Target, a bacterial HicA-family toxin: MTDDLGWRELINLAGVCWFVIFEGGKHTKVKAKSGKFITTIPRHHKLDRNLVKGIIKQFRLFGCDC

Starting antibody Fv: VH: QVQLVQSGAEVKKPGSSVKVSCKASGGSIRNEIISWVRQAPGQGLEWMGWIYQLVRKTNYAQKFQGRVIITADESSNTAYMELNSLKSEDTAVYYCAKRDDRLGKGDELGFAHALDIWGQGTMVTVSS VL: DIVLTQTPLSLPVSLGDQASISCRSSQSLLDSFGDNNLHWYLQKPGQSPKLLIYKVSNRYSGVPDRFSGSGSGTDFTLKISRVEAEDLGVYFCSQYPESNRFTFGAGTKLELK

Folding the sequences together gives this model.
Amino acid sequence: MTDDLGWRELINLAGVCWFVIFEGGKHTKVKAKSGKFITTIPRHHKLDRNLVKGIIKQFRLFGCDC
Amino acid sequence: QVQLVQSGAEVKKPGSSVKVSCKASGGSIRNEIISWVRQAPGQGLEWMGWIYQLVRKTNYAQKFQGRVIITADESSNTAYMELNSLKSEDTAVYYCAKRDDRLGKGDELGFAHALDIWGQGTMVTVSS
Amino acid sequence: DIVLTQTPLSLPVSLGDQASISCRSSQSLLDSFGDNNLHWYLQKPGQSPKLLIYKVSNRYSGVPDRFSGSGSGTDFTLKISRVEAEDLGVYFCSQYPESNRFTFGAGTKLELK
């Protein structure tokens, strides 16, 4: 379920999927190990549900079994 | 701070199964990556597998593939490890432990992928 | 799987000695972030293991500065500058590679002479 997910949960998920994470101030950048850009994650404790769904879709497109 | 409290010691016969519980407090088990590690008497540590309940993903060590089942129940905030077809060599203390939170420095974020919080352990004795 | 070989398996010391424990991996532990994913745990008698050092040289919260780690690639060392009684126990190195499989060294027992 995507309810009550924030930056911390999505960063954990990116880590489990072995994506590369880069600090961007207000946002964290997520790239595949190939170097291709996947998405950004805003640094908020809770994120909008539709934003979370979009980020998870991007993770899935890059091979995350999530 | 997350704390992990495990179920009590068990004595089992060969061929039976054991299911050890690991209850989290101070955080949600759903959002934690929980590993199970065992230690036979007088011996080293042996990783068994992990669960990340948020995405219902598990990963098992090759040695235990087919015998171990790791689950989590969000309503009770508890992870479980079930080991089937027990043998005397499965006598060990079984630990649950959580993967670290982010431990990065500077601009690059990352996990150490270390086990920073451990349960107290559960002794499982398999004897005739 | 990656094999971690610890030496020595037993390290007798007197209190106040410097101690040095080696961990060698069968493959490089350098990840795609440029970090070596080698960690150290201490297990005191009758207790659960506790994280001591993560990513070679970073002390976990509450770990005294007499503990230090070093190394890269395949060869890693944990040093204790002045052994205290509370440091006695078994030290394990570990790694978690991108293959998603934790492994541990066999352990080094730090004990009094």

The site lay across a helical stretch of the target, W7 to V16, a strand from V20 to E23, and nearby loops bearing W18 and K33. The antibody's heavy chain met the helix and strand, while its light chain gathered around W18. Numbering is sequential along each chain. All structures and binding effects described here were computed, and none has been tested by experiment.

## Design 1

Heavy-chain R99Q + L109D with light-chain E98R scored below the starting antibody, which remained the baseline. The model could not place the variant reliably. Heavy-chain R99 had only grazed target V16, but L109 had lain against W7 and I21, a hydrophobic surface ill suited to aspartate. Light-chain E98 had formed a salt bridge with target K33, which arginine might repel.

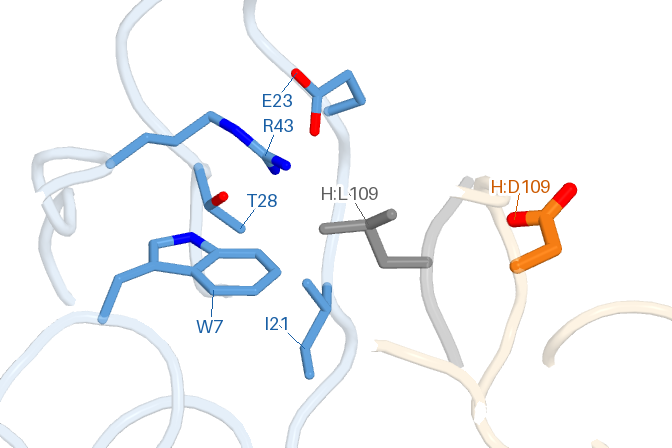
Heavy-chain L109D, laid onto the earlier pose near target W7 and I21, with the old side chain gray, the new one orange and target residues blue. Dashes in these pictures mark polar contacts in a single prediction; the text counts only contacts that most of the models share.

## Design 2

Heavy-chain E32L + H113R was a better predicted binder and became the baseline. R113 kept the histidine's contact with target W18 and added a hydrogen bond to the backbone of G15, a reach that suits a long hydrogen-bond donor. L32 made no lasting contact, and the salt bridges from heavy-chain E32 and D101 to target R8 both disappeared. Those ion pairs were evidently dispensable here.

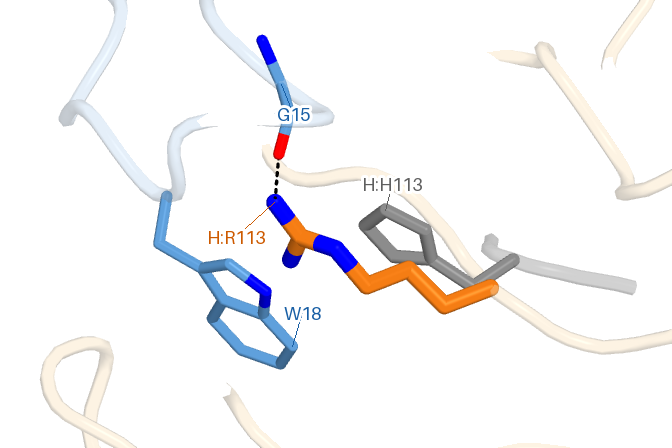
Heavy-chain H113R beside target G15 and W18.

## Design 3

Light-chain P97D alone outperformed the baseline in silico by a large margin and was carried forward. Proline and aspartate both merely brushed target W18, so the contacts did not explain the gain. Releasing proline's backbone constraint may have let the CDR-L3 loop settle more favorably, although the aspartate itself could also have mattered.

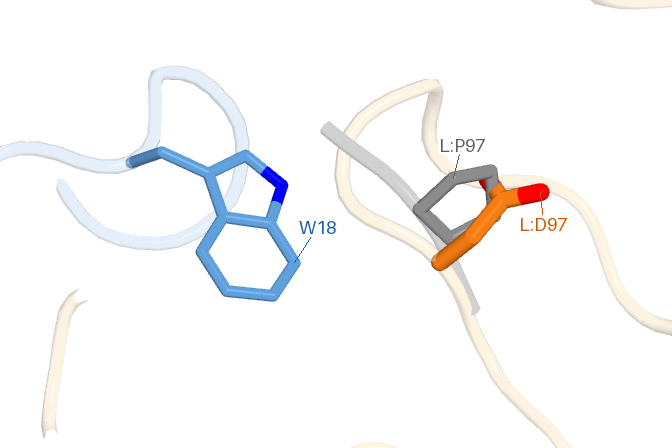
Light-chain P97D near target W18.

## Design 4

Heavy-chain D107E with light-chain F33H + N100D scored level with the baseline and was not kept. Heavy-chain position 107 bonded to target E23 backbone to backbone, which either side chain allowed. Light-chain H33 traded phenylalanine's packing against target W18 for a hydrogen bond to its backbone, stayed on V20 and reached K33. Light-chain D100 still bonded to W18 but, lacking the amide donor, lost the bond to the V16 backbone.

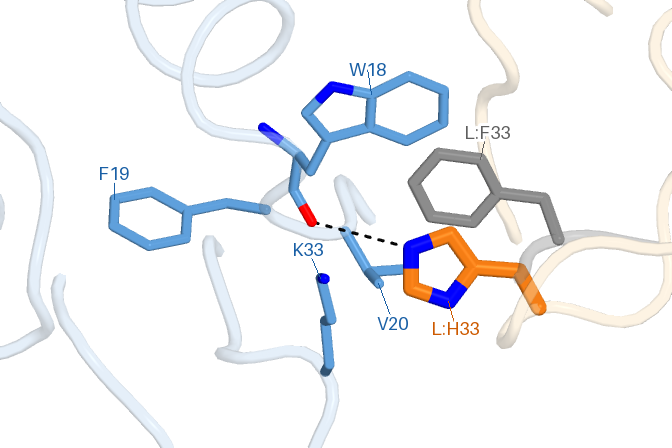
Light-chain F33H among target W18, F19, V20 and K33.

## Design 5

Heavy-chain I33V + F111R with light-chain D97E was predicted to bind more weakly, and the baseline stood. F111 had rested on a largely nonpolar patch formed by target I11, N12, G15 and I21, where arginine found no stable hold. Neighboring CDR-H3 contacts with I11, V20 and E23 also went. Losing the ring was the likeliest cause, though heavy-chain V33 also drew back from target V16. Light-chain position 97 stayed peripheral.

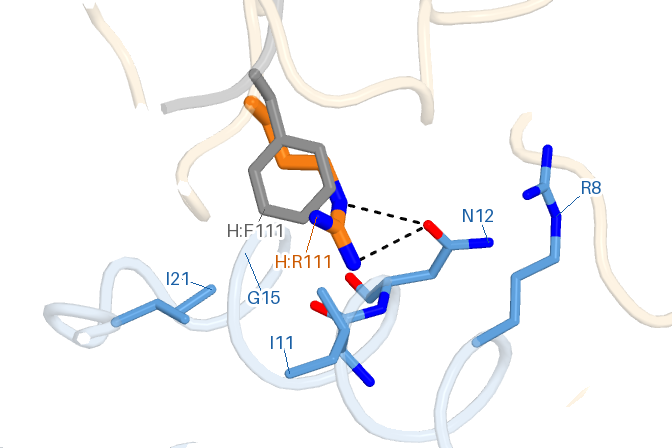
Heavy-chain F111R with target I11, N12, G15 and I21.

## Design 6

Heavy-chain L54S with light-chain N100L scored far below the baseline and was dropped. No dependable bound arrangement emerged. Serine removed the leucine that had leaned on target L5, while leucine at light-chain 100 could not reproduce asparagine's hydrogen bonds to W18 and the V16 backbone. Either loss could have been responsible.

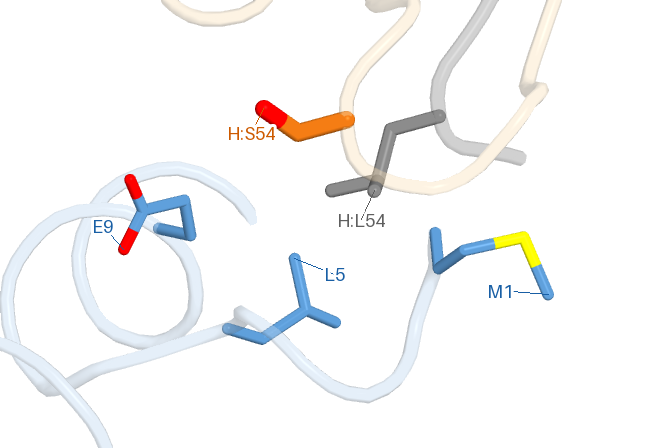
Heavy-chain L54S near target M1, L5 and E9.

## Design 7

Heavy-chain Y52W + L109I was a much poorer predicted binder and was set aside. Most contacts survived: W52 covered target N12 as well as L13 and V16, and I109 kept its backbone bond and packing with I21 while adding E23. Heavy-chain V55, however, lost L13 and C66. The larger ring may have displaced its neighbor, or the branched isoleucine may have strained the strand pairing, but the contacts did not fully account for the drop.

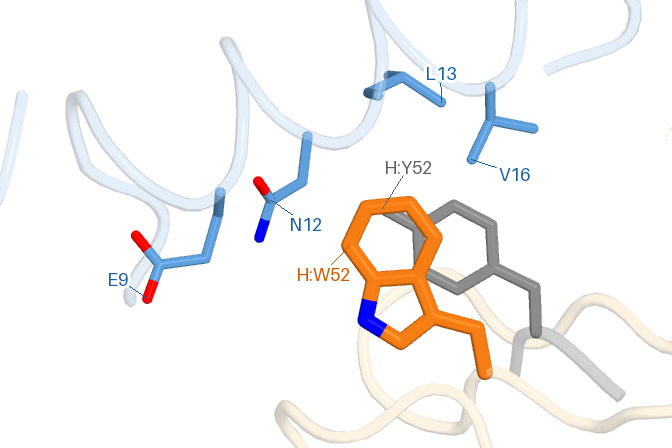
Heavy-chain Y52W against target N12, L13 and V16.

## Design 8

Heavy-chain D107Q with light-chain S32A left predicted binding essentially unchanged, so the baseline stayed. Neutral Q107 held the same backbone bond to target E23, again suggesting that the side chain mattered little. Light-chain A32 gave up serine's hydrogen bond to target K33 but remained against it, at no evident net cost.

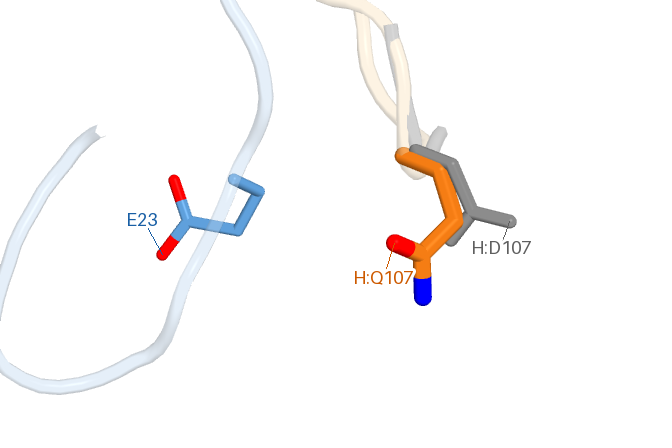
Heavy-chain D107Q beside target E23.

## Design 9

Heavy-chain L54A with light-chain L30V scored above the baseline and replaced it. A54 left target L5 and sat against E9, while light-chain position 30 had no persistent contact before or after. Heavy-chain R30 gained a hydrogen bond to the target's D4 backbone, N31 bonded to N12, and W50 met V16, although Y52 lost V16 and V55 lost C66. The small methyl group may have let the heavy chain reseat on the helix. The result also made lost leucine bulk a less likely explanation for Design 6.

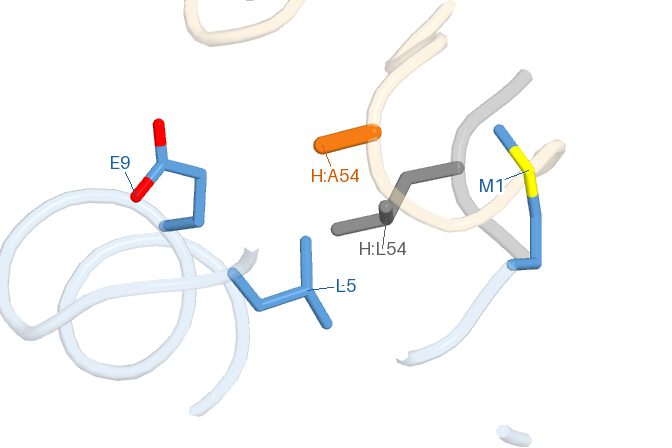
Heavy-chain L54A near target L5 and E9.

## Design 10

Heavy-chain Y52R + A54D with light-chain E98S underperformed heavily in silico and was discarded. Its position on the target was uncertain. Y52 had bonded to the backbone of target E9 and lain across E9, N12 and L13, a snug setting for a flexible cation to inherit. D54 would have brought negative charge up to E9, and light-chain S98 could not form the salt bridge with K33.

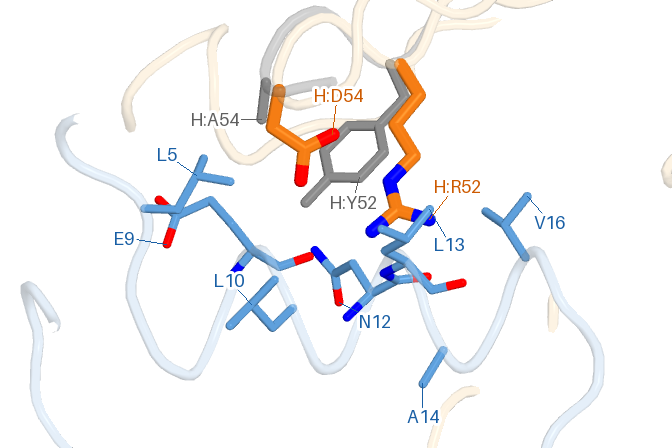
Heavy-chain Y52R + A54D, laid onto the earlier pose near target E9, N12 and L13.

## Design 11

Light-chain Y96R + E98K was predicted to bind far more weakly and was not retained. R96 still touched target W18, but K98 kept only a backbone bond to it, and the salt bridge with K33 was gone. Heavy-chain contacts with G15, F22 and E23 were lost too. Added positive charge near target K33, or removal of the aromatic partner for W18, plausibly unsettled the wider interface.

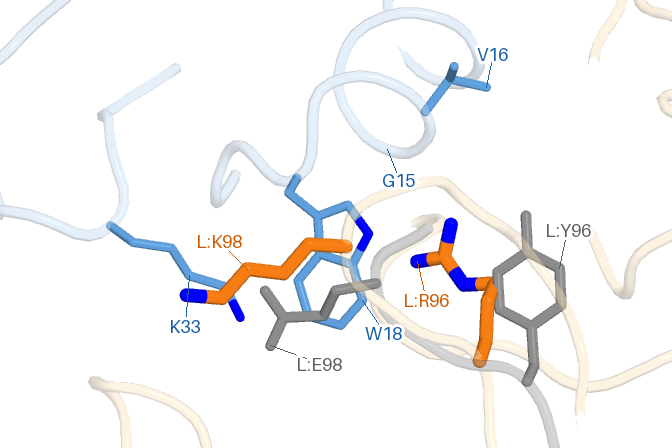
Light-chain Y96R + E98K with target W18 and K33.

## Design 12

Heavy-chain N31S + G104L + E108I was predicted to bind more tightly and became the baseline. I108 lay against target V20 and F22 as the glutamate had, but offered these hydrophobic residues a better-matched surface. S31 preserved the hydrogen bond to E9 and lost that to N12. L104 did not engage the target, though its neighbor L103 gained contact with R8. Isoleucine offered the clearest rationale, but its share was not isolated.

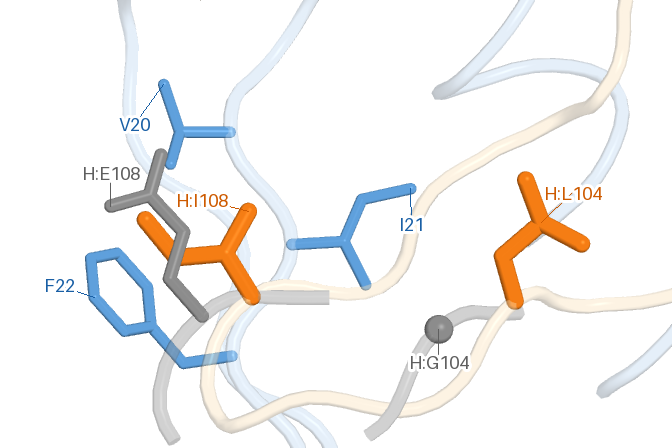
Heavy-chain G104L + E108I with target V20, I21 and F22.

## Design 13

Heavy-chain R30N + Y52N scored about the same as the baseline and was not adopted. Both asparagines made only glancing contact, giving up R30's bond to the target D3 backbone and Y52's hold on the helix. Heavy-chain K57 also let go of V16 and D65. New heavy-chain contacts with R8, N12 and F22 may have compensated. A ring at position 52 was apparently not essential.

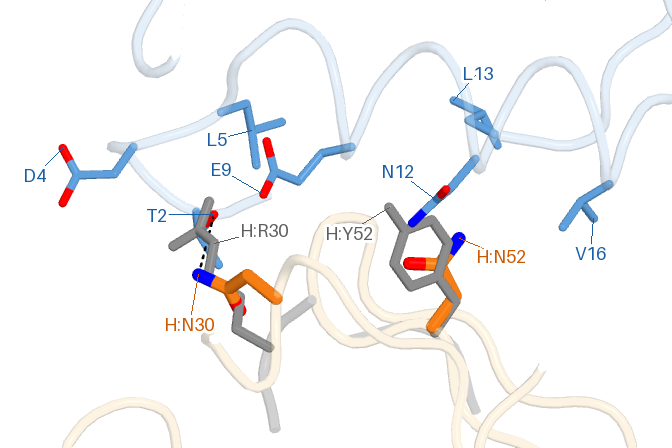
Heavy-chain R30N + Y52N near target T2, E9, L13 and V16.

## Design 14

Heavy-chain Y52F + K57L performed on a par with the baseline in silico, and neither replacement was kept. F52 covered target E9, N12 and L13 without tyrosine's hydrogen bond. L57 touched C66, whereas lysine had contacted V16 and held D65 through a salt bridge and a hydrogen bond. These polar interactions seemed to contribute little on balance.

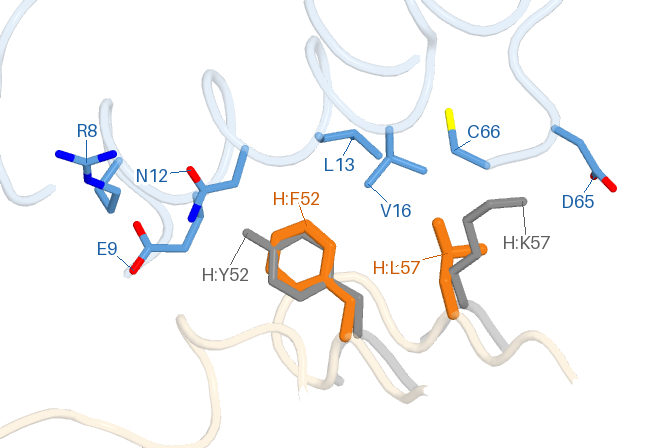
Heavy-chain Y52F + K57L with target E9, N12, L13, D65 and C66.

## Design 15

Heavy-chain W50K + L103F was a poorer predicted binder, leaving the baseline in place. W50 had covered target V16, and L103 had nestled against W7 and R8. Neither new side chain held on, and heavy-chain D101's bond to R8 and light-chain N100's packing against V16 also lapsed. Lysine probably suited the nonpolar valine poorly, and phenylalanine may have been the wrong shape for leucine's niche.

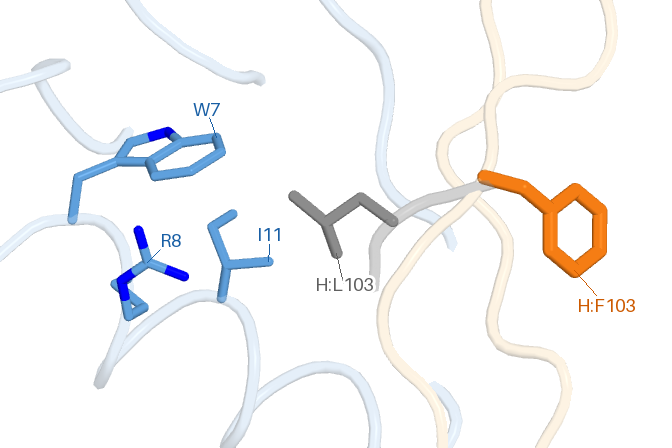
Heavy-chain L103F near target W7, R8 and I11.

## Design 16

Light-chain F33T + E98D was an equivalent predicted binder and was not carried forward. T33 no longer reached target W18 or V20. The shorter D98 lost the K33 salt bridge and the packing against W18, bonding to W18 through a backbone interaction instead. Neither the ring nor the ion pair appeared indispensable.

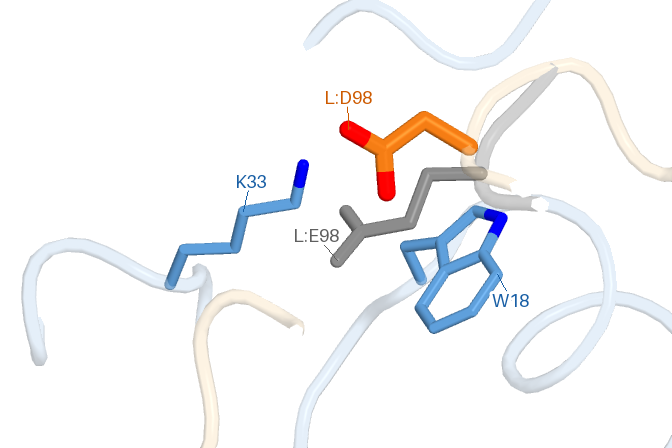
Light-chain E98D with target W18 and K33.

## Design 17

Heavy-chain R113F with light-chain E98V scored close to the baseline, which was retained. F113 stayed against target W18 but could not bond to the G15 backbone, casting doubt on that bond as the source of the gain in Design 2. Light-chain V98 behaved much like D98. Since a neutral residue was tolerated there, losing the K33 salt bridge was unlikely by itself to explain Designs 1, 10 and 11.

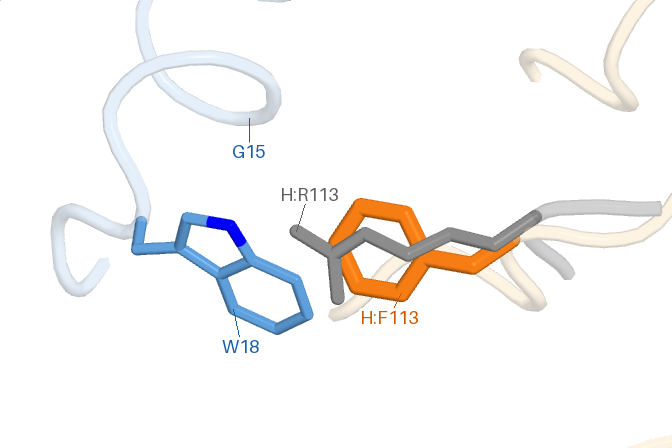
Heavy-chain R113F beside target G15 and W18.

## Design 18

Heavy-chain R102L + D107E made no appreciable difference to predicted binding and was not kept. Arginine had only skimmed target R8, whereas L102 settled against W7 and I11. Meanwhile heavy-chain L103 lost W7 and R8, and D101 lost its bond to R8, so one hydrophobic contact seemed to have been traded for another. E107 preserved the backbone bond to E23.

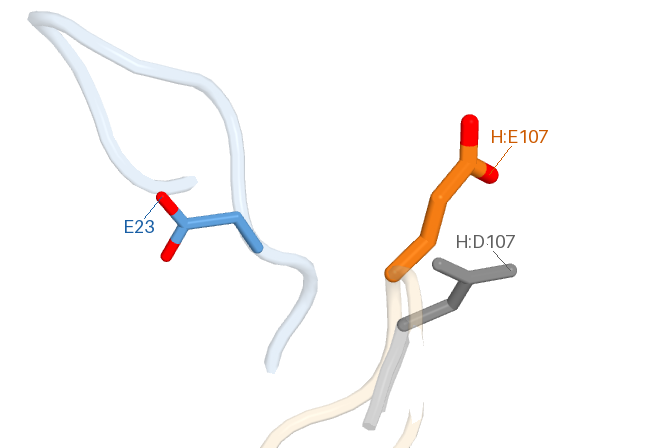
Heavy-chain D107E beside target E23.

## The resulting antibody

Design 12 was the best overall, a far better predicted binder than the starting antibody, with a confidently modeled interface. It carried heavy-chain N31S + E32L + L54A + G104L + E108I + H113R and light-chain L30V + P97D.

Final sequence: VH: QVQLVQSGAEVKKPGSSVKVSCKASGGSIRSLIISWVRQAPGQGLEWMGWIYQAVRKTNYAQKFQGRVIITADESSNTAYMELNSLKSEDTAVYYCAKRDDRLLKGDILGFARALDIWGQGTMVTVSS VL: DIVLTQTPLSLPVSLGDQASISCRSSQSLVDSFGDNNLHWYLQKPGQSPKLLIYKVSNRYSGVPDRFSGSGSGTDFTLKISRVEAEDLGVYFCSQYDESNRFTFGAGTKLELK

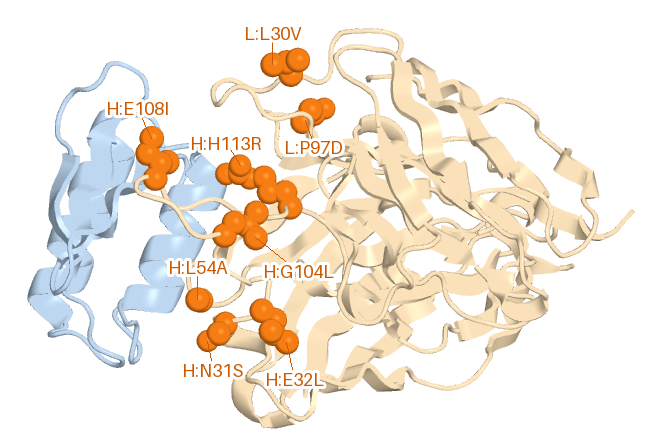
The final complex, with the target pale blue, the antibody pale orange and side chains that differ from the start as orange spheres.

## What the target wanted

The predictions favored nonpolar cover for the target's helix and strand: heavy-chain F111 over I11, G15 and I21, W50 on V16, L103 by W7, and I108 on V20 and F22. Heavy-chain L109 and D107 paired with the strand through their backbones, and position 107 accepted aspartate, glutamate or glutamine. Near target E9 they favored alanine at heavy-chain 54, and tyrosine, phenylalanine or asparagine at 52.

Around target W18, they favored light-chain Y96, a hydrogen-bonding residue at light-chain 100, and arginine or phenylalanine at heavy-chain 113. Aspartate in place of proline at light-chain 97 gave the only isolated gain, a large one, despite hardly meeting the target.

The predictions argued against charged residues at heavy-chain 50, 109 and 111, tryptophan or arginine at heavy-chain 52, an acid facing target E9, and added positive charge near target K33. These cautions came from combined replacements and remained inferences. Individual salt bridges, by contrast, could often be given up with little predicted cost.